Student: The site on this putative endonuclease mixes charged side chains with hydrophobic ones. How can a nanobody cover the greasy parts without burying charges that lack a partner?

The target is: MDKNKEEREVIKNNKTDDLHYIYMVECSDGSLYTGYTTDVERRLEEHNAGQGAKYTRGRIPVKLRHQESFKNRSQAQKREYEIKQLPRRKKEELID

The starting nanobody is: EVQLVESGGGVVQPGGSLRLSCAASGFTFDVWTMSWVRQAPGKGPEWVSSIFAVTGTTLYADSVKGRFTISRDNSKNTLYLQMNSLRPEDTALYYCAKENPFGGKGAYSSQGTLVTVSS

The two are predicted to dock like this:
């Protein structure tokens, strides 16, 4: 087996600081939505309960297709902005 | 398949410099945030630096700011870490990661390259 396929142990945050995430979901109509959160699992539940962003309302269920983590909100929001500017074809390259 | 191959590690005295490289294949390098992570003996992994794919925005852990410089060459699918003013506490296995490896799933890395800073 090629060891390059194995995931490394996830970095543990030894401080009390929360991590910050960007995520991308595929909506029920096939469109992609990128957002920011401090808790990806909770945010997906909010979307799928119809209590998420205006864009995803009426486009549920959503399915998580990509996420990235950061030490602070500013870092996450810079990446969120960068991903939002990508054409669909390039966004699809971020999906496993 | 995703492959990440690190090189450039070695033994160096305090105050010295090393340049690490990470050759990437099997994914679209020019859209992914790439990161360096290190793991010191007996410790958990520690994020070191990240660089965004399009904007080239660089991010650093406080412990390495001013001493380390992350860069990338999207035409060569290669990530770099220039490490200057090395200290004994920089001793670690260094590896690159396809995603920002904080707290998330899906980060991919390989064996890494060992950096030892000792007199």
């Amino acid at each position: 087996m090629d060891k390059n396929k194995e995931e490394r142990e996830v970095i543990k945050n030894n401080k009390t600081d929360d991590l910050h995430y960007i995520y991308m979901v595929e909506c029920s109509d096939g469109s992609l939505y990128t957002g920011y959160t401090t808790d990806v699992e909770r945010r997906l539940e909010e979307h799928n309960a119809g209590q998420g962003a205006k864009y995803t309302r009426g486009r549920i269920p959503v399915k998580l297709r990509h996420q990235e983590s950061f030490k602070n909100r500013s870092q996450a929001q810079k990446r969120e902005y960068e991903i939002k500017q990508l054409p669909r074809r390039k966004k699809e390259e971020l999906i496993d | 398949e995703v492959q990440l191959v690190e090189s450039g590690g070695g033994v160096v005295q305090p105050g010295g410099s090393l340049r690490l490289s990470c050759a990437a294949s099997g994914f679209t390098f020019d859209v992914w945030t790439m990161s360096w992570v290190r793991q010191a003996p007996g410790k958990g992994p520690e994020w070191v630096s990240s660089i965004f794919a399009v904007t080239g925005t660089t991010l650093y852990a406080d412990s390495v700011k001013g001493r380390f410089t992350i860069s990338r060459d999207n035409s060569k699918n290669t990530l770099y870490l220039q490490m200057n003013s090395l200290r004994p506490e920089d001793t670690a296995l260094y590896y690159c990661a396809k995603e920002n490896p904080f707290g998330g799933k899906g980060a991919y890395s390989s064996q890494g390259t060992l950096v030892t800073v000792s007199s």

Tutor: We can compare each candidate with the working design, the best so far. All structures and binding effects here are computed predictions rather than laboratory measurements. Numbering is sequential along each chain and follows no antibody scheme.

Student: Binder A107 just grazes target E7. Is the nanobody a worse binder after A107->P?

Tutor: No, predicted binding is about the same. Proline makes no lasting contact, so the position seems peripheral. We keep the starting design.

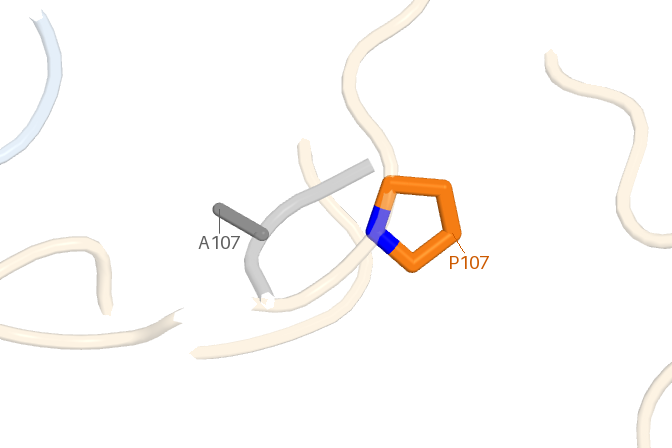
A107->P, with no target residue near enough to draw; close-ups show old side chains in gray, new ones in orange and target residues in blue. Here and below, any dashes link polar atoms that lie close in one sampled model; the text follows the consensus of the predictions, so the two can differ.

Student: Binder D30 forms a salt bridge with target K90. Binder V31 rests against target K90, E93 and L94, with a backbone hydrogen bond to R79. Will the target be held less tightly after D30->I and V31->A?

Tutor: Yes, less tightly in the prediction, and no reliable pose emerges. Losing the charge pair, shrinking the valine, or both could be responsible.

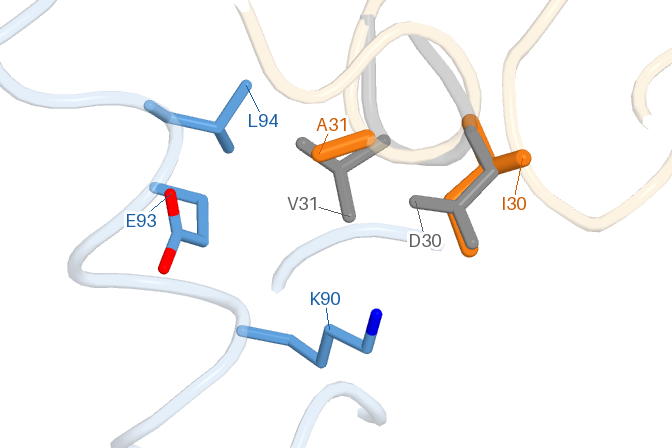
D30->I and V31->A, overlaid on the earlier pose beside target K90, E93 and L94.

Student: Binder A53 lightly touches target R79 and E82. Does A53->H destabilize the association?

Tutor: Yes, the modelled association is far less stable. There is no dependable pose, but a ring may be too bulky here.

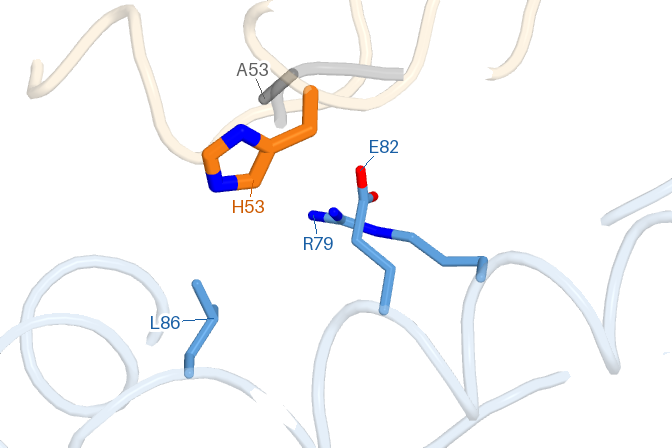
A53->H with target R79, E82 and L86.

Student: Binder N100 lies against target S69 and makes a backbone hydrogen bond to it. Is N100->E worth pursuing together with V31->N, beside target L94?

Tutor: No, predicted binding is far worse, and the placement is uncertain. Asparagine may suit the valine's greasy contact poorly, or the new charge may be costly.

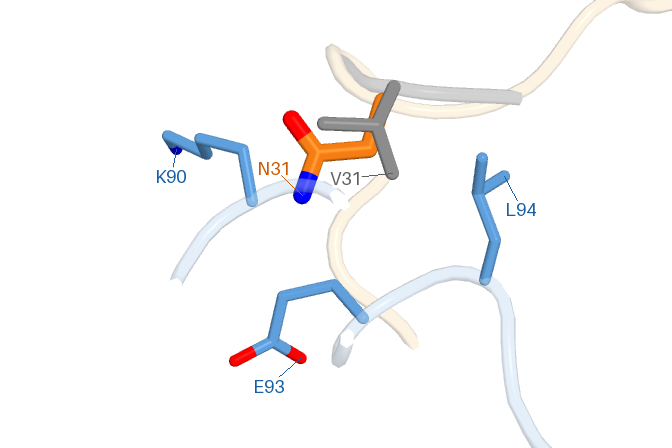
V31->N, overlaid on the earlier pose beside target K90, E93 and L94.

Student: Binder T57 brushes target K78, while binder G103 skims target V10, I11, L19, Y21 and S69. Do T57->S and G103->K make a worse binder?

Tutor: Yes, it is predicted to bind worse, with no convincing pose. Lysine might crowd that largely hydrophobic patch, though neither replacement is isolated.

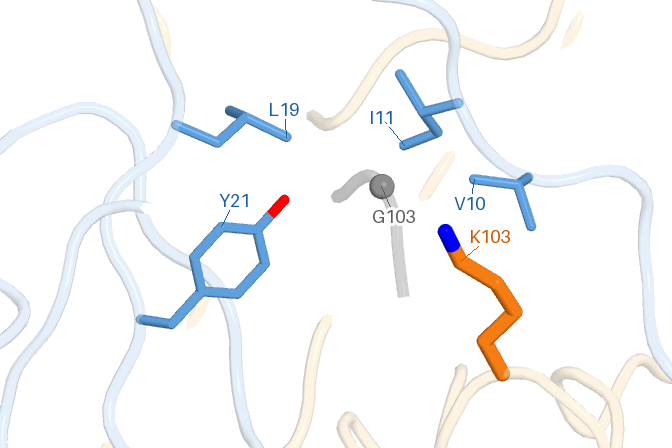
G103->K, overlaid on the earlier pose beside target V10, I11, L19 and Y21.

Student: Binder F102 contacts target L19, S69, F70 and K71. Will the grip loosen after F102->V?

Tutor: No, it is computed to be about equally tight. Valine touches target N13 and K71 and keeps a backbone hydrogen bond to S69, suggesting the ring is dispensable. The working design retains F102.

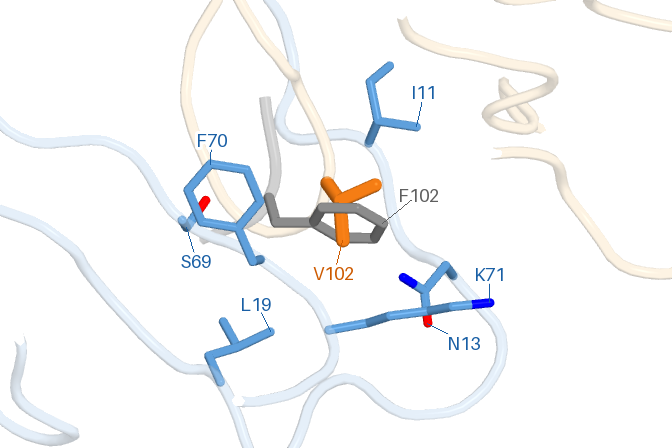
F102->V with target N13, L19, S69, F70 and K71.

Student: Binder F52 nestles against target F70, K78, R79 and E82. Does F52->D make the complex less stable?

Tutor: Yes, far less stable by prediction, with no trustworthy pose. Aspartate probably sacrifices broad packing while bringing negative charge near target E82.

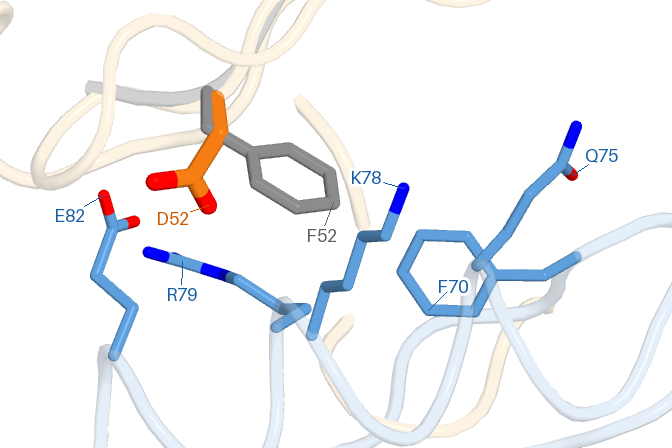
F52->D, overlaid on the earlier pose beside target F70, K78, R79 and E82.

Student: Is N100->M worth pursuing, given the asparagine's contact with target S69?

Tutor: Yes, it is predicted to bind better and becomes the working design. Methionine settles against target F70. That hydrophobic contact apparently outweighs losing both the S69 bond and binder T33's hydrogen bonds to target E68 and R79.

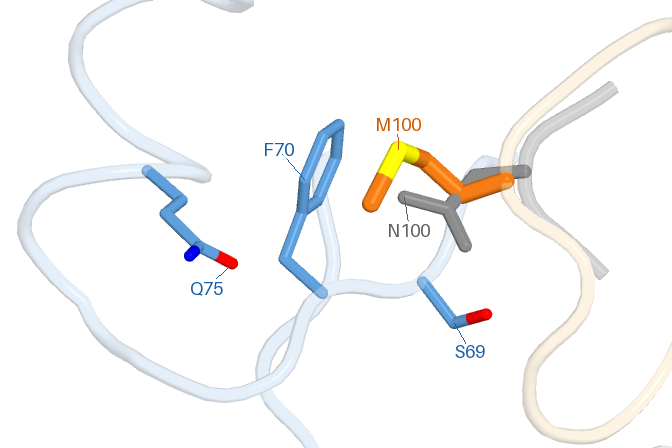
N100->M with target S69, F70 and Q75.

Student: Binder V31 now contacts target K90 and L94 and keeps its backbone bond to R79. Does V31->K give a worse binder than the working design?

Tutor: Yes, predicted binding is far worse, without a settled pose. Lysine may be repelled by target K90. Every candidate replacing this valine has lost ground, hinting that its size and greasiness fit.

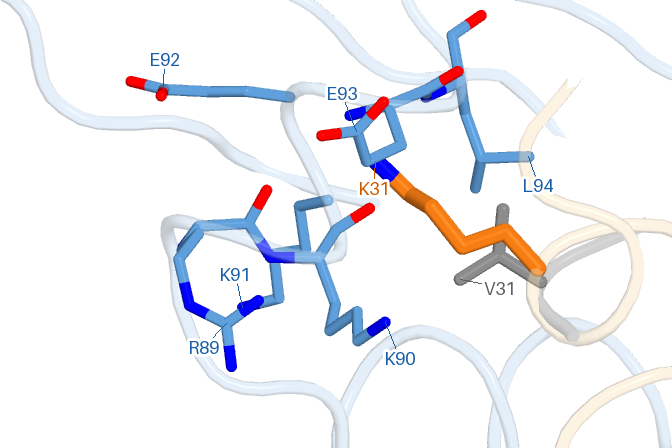
V31->K, overlaid on the earlier pose beside target R89, K90, E93 and L94.

Student: Binder T57 still grazes target K78, and binder F102 touches target K71, with its backbone bond to S69. Will the target be bound less tightly after T57->R and F102->Y?

Tutor: Yes, less tightly in the model. Tyrosine contacts target I11, L19 and K71, but arginine presses against the similarly charged target K78. Binder F52 gains contact with target E82, while binder W47 loses target K71. Repulsion is a plausible cause, though the effects cannot be separated.

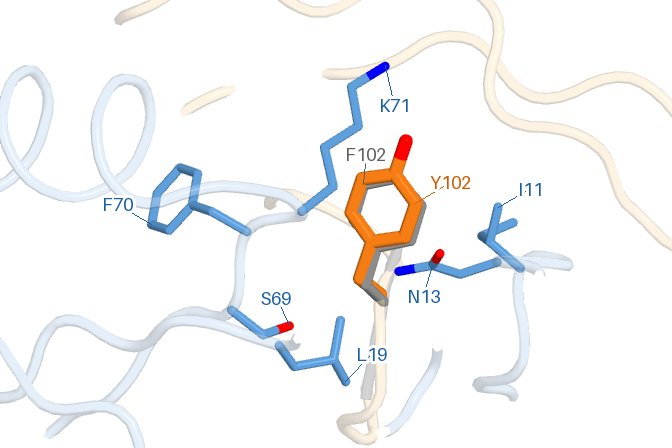
F102->Y with target I11, L19, S69 and K71.

Student: Binder A53 now has a backbone hydrogen bond to target E82, and binder M100 leans on target F70. Do A53->E and M100->W destabilize the association?

Tutor: Yes, the predicted loss is large, and the pose is unresolved. Glutamate may repel target E82, or either larger side chain may not fit.

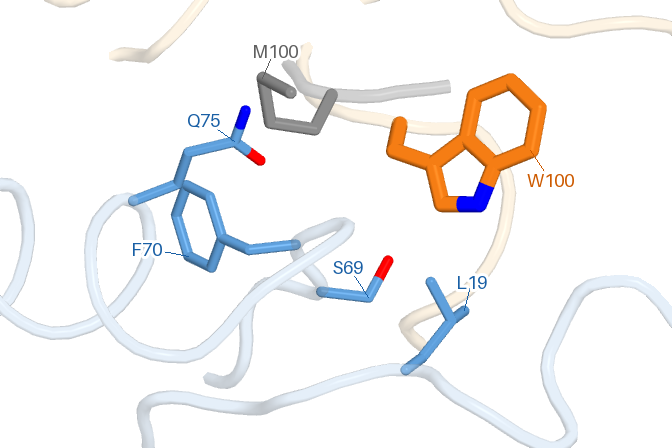
M100->W with target L19, S69, F70 and Q75.

Student: Binder G103 only skims target V10, L19 and S69. Is G103->W worth pursuing?

Tutor: No, it is expected to bind worse. Tryptophan reaches target L19 and Y21, and binder F102 gains target F70, so the contacts don't explain the loss. Perhaps the loop needs glycine's small size or flexibility.

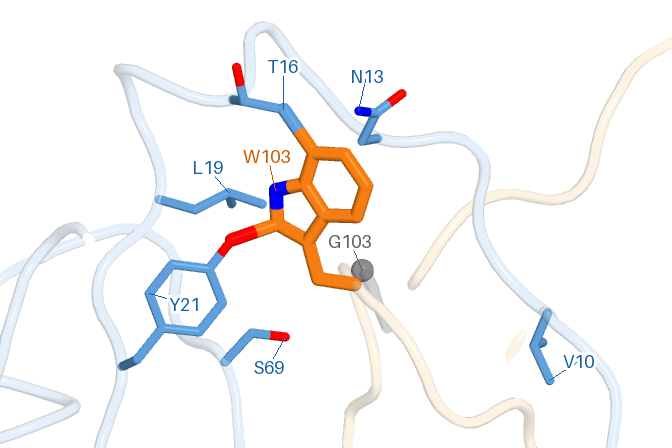
G103->W with target V10, L19, Y21 and S69.

Student: Binder T33 now scarcely reaches target E68 and R79. Is the nanobody a worse binder after T33->L?

Tutor: No, predicted binding improves, and L33 joins the working design. Leucine meets target F70, while binder F52 trades that contact for target E82. A greasy side chain probably serves better than a hydroxyl without its former partners.

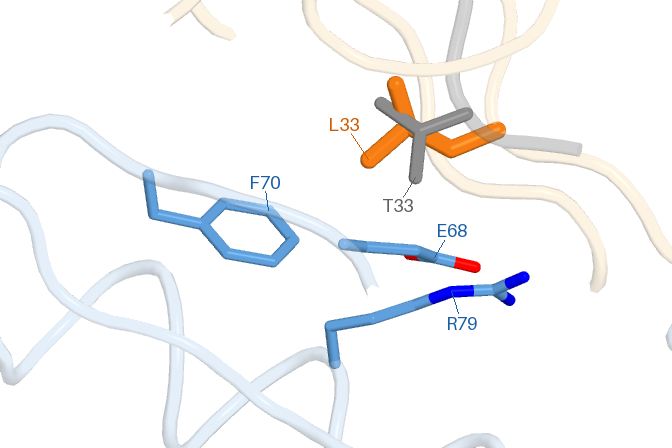
T33->L with target E68, F70 and R79.

Student: Binder T55 touches and hydrogen-bonds to target E82. Binder F102 contacts target I11, L19 and K71, with its backbone bond to S69. Will the hold weaken after T55->D and F102->L?

Tutor: No, it is predicted to tighten, so both are carried forward. Aspartate forms a salt bridge with target K78, although it loses the E82 bonds and sits near that like charge. Leucine lies against target L19, S69, F70 and K71, without the backbone bond. Binder T57 also gains packing and a hydrogen bond with target K78, and binder M100 reaches target K71. Either replacement, or both, could explain the gain.

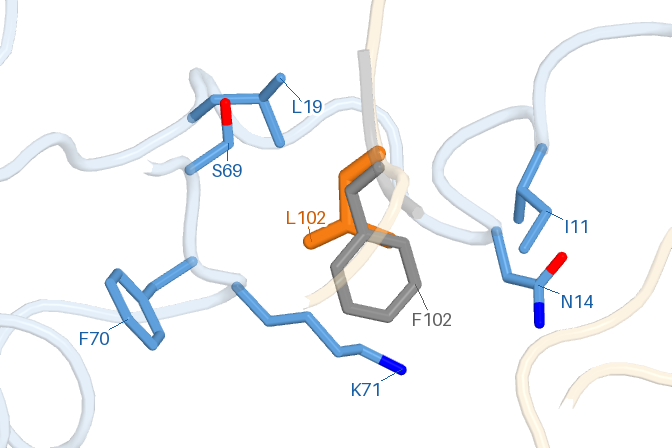
F102->L with target I11, L19, S69, F70 and K71.

Student: Binder P101 and Y108 have no persistent target contacts. Do P101->L and Y108->Q make the association less stable?

Tutor: No, computed stability is about the same, and neither is kept. Binder V31 gains contact with target L86, but neither new residue engages the target, which may be why little changes.

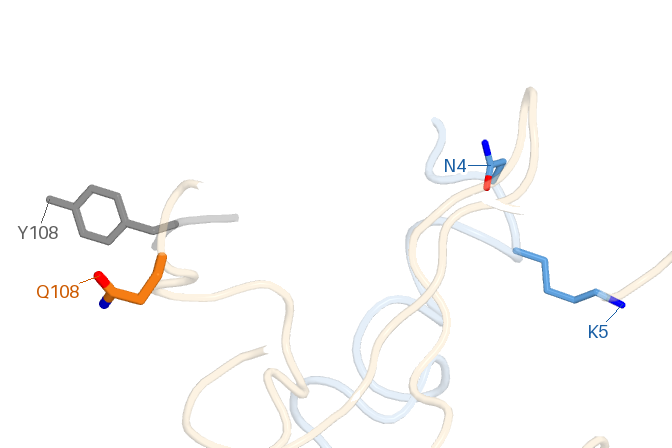
Y108->Q with target N4 and K5.

Student: Binder W32 spans target H66 and L94. Is W32->L worth pursuing?

Tutor: No, modelled binding is worse. Leucine keeps target L94 but loses H66, probably for lack of reach. Binder M100 also loses target K71, and binder E99 sits near the like charge of target E68.

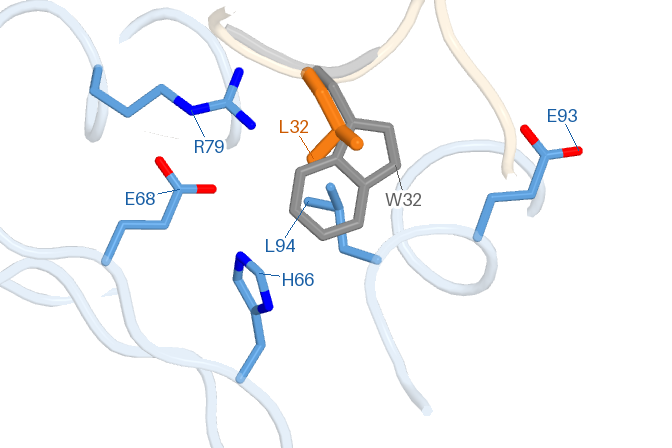
W32->L with target H66, E68 and L94.

Student: Which design comes out best overall?

Tutor: The one carrying T33->L, T55->D, N100->M and F102->L. It is predicted to bind far better than the start, with a confidently modelled interface.

Its sequence is: EVQLVESGGGVVQPGGSLRLSCAASGFTFDVWLMSWVRQAPGKGPEWVSSIFAVDGTTLYADSVKGRFTISRDNSKNTLYLQMNSLRPEDTALYYCAKEMPLGGKGAYSSQGTLVTVSS

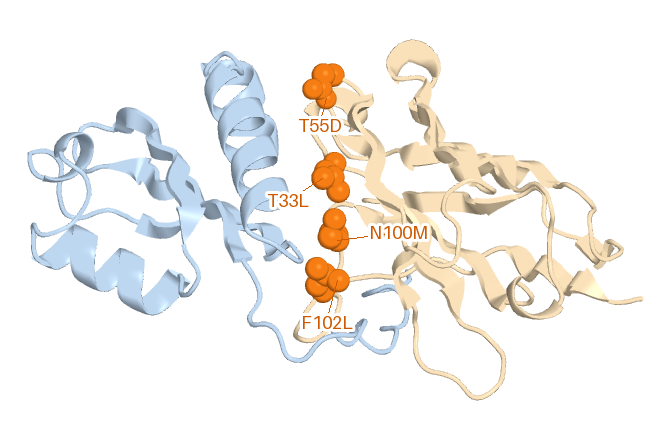
The final complex, with the target pale blue, the binder pale orange and side chains that differ from the start as orange spheres.

Student: So what does this target want from a binder?

Tutor: The predictions favor medium-sized hydrophobic side chains around target F70: binder L33 and M100, each supported by a single replacement, and L102 at a more tolerant position. They also favor keeping compact V31 and aromatic W32 against target L94, and aromatic F52 across target K78, R79 and E82. Binder acids D30 and D55 pair with target K90 and K78, though neither is tested alone.

They argue against charge at binder positions 31 and 52 and against enlarging A53 or G103. More tentatively, they disfavor glutamate or tryptophan at binder position 100, and a positive side chain beside target K78.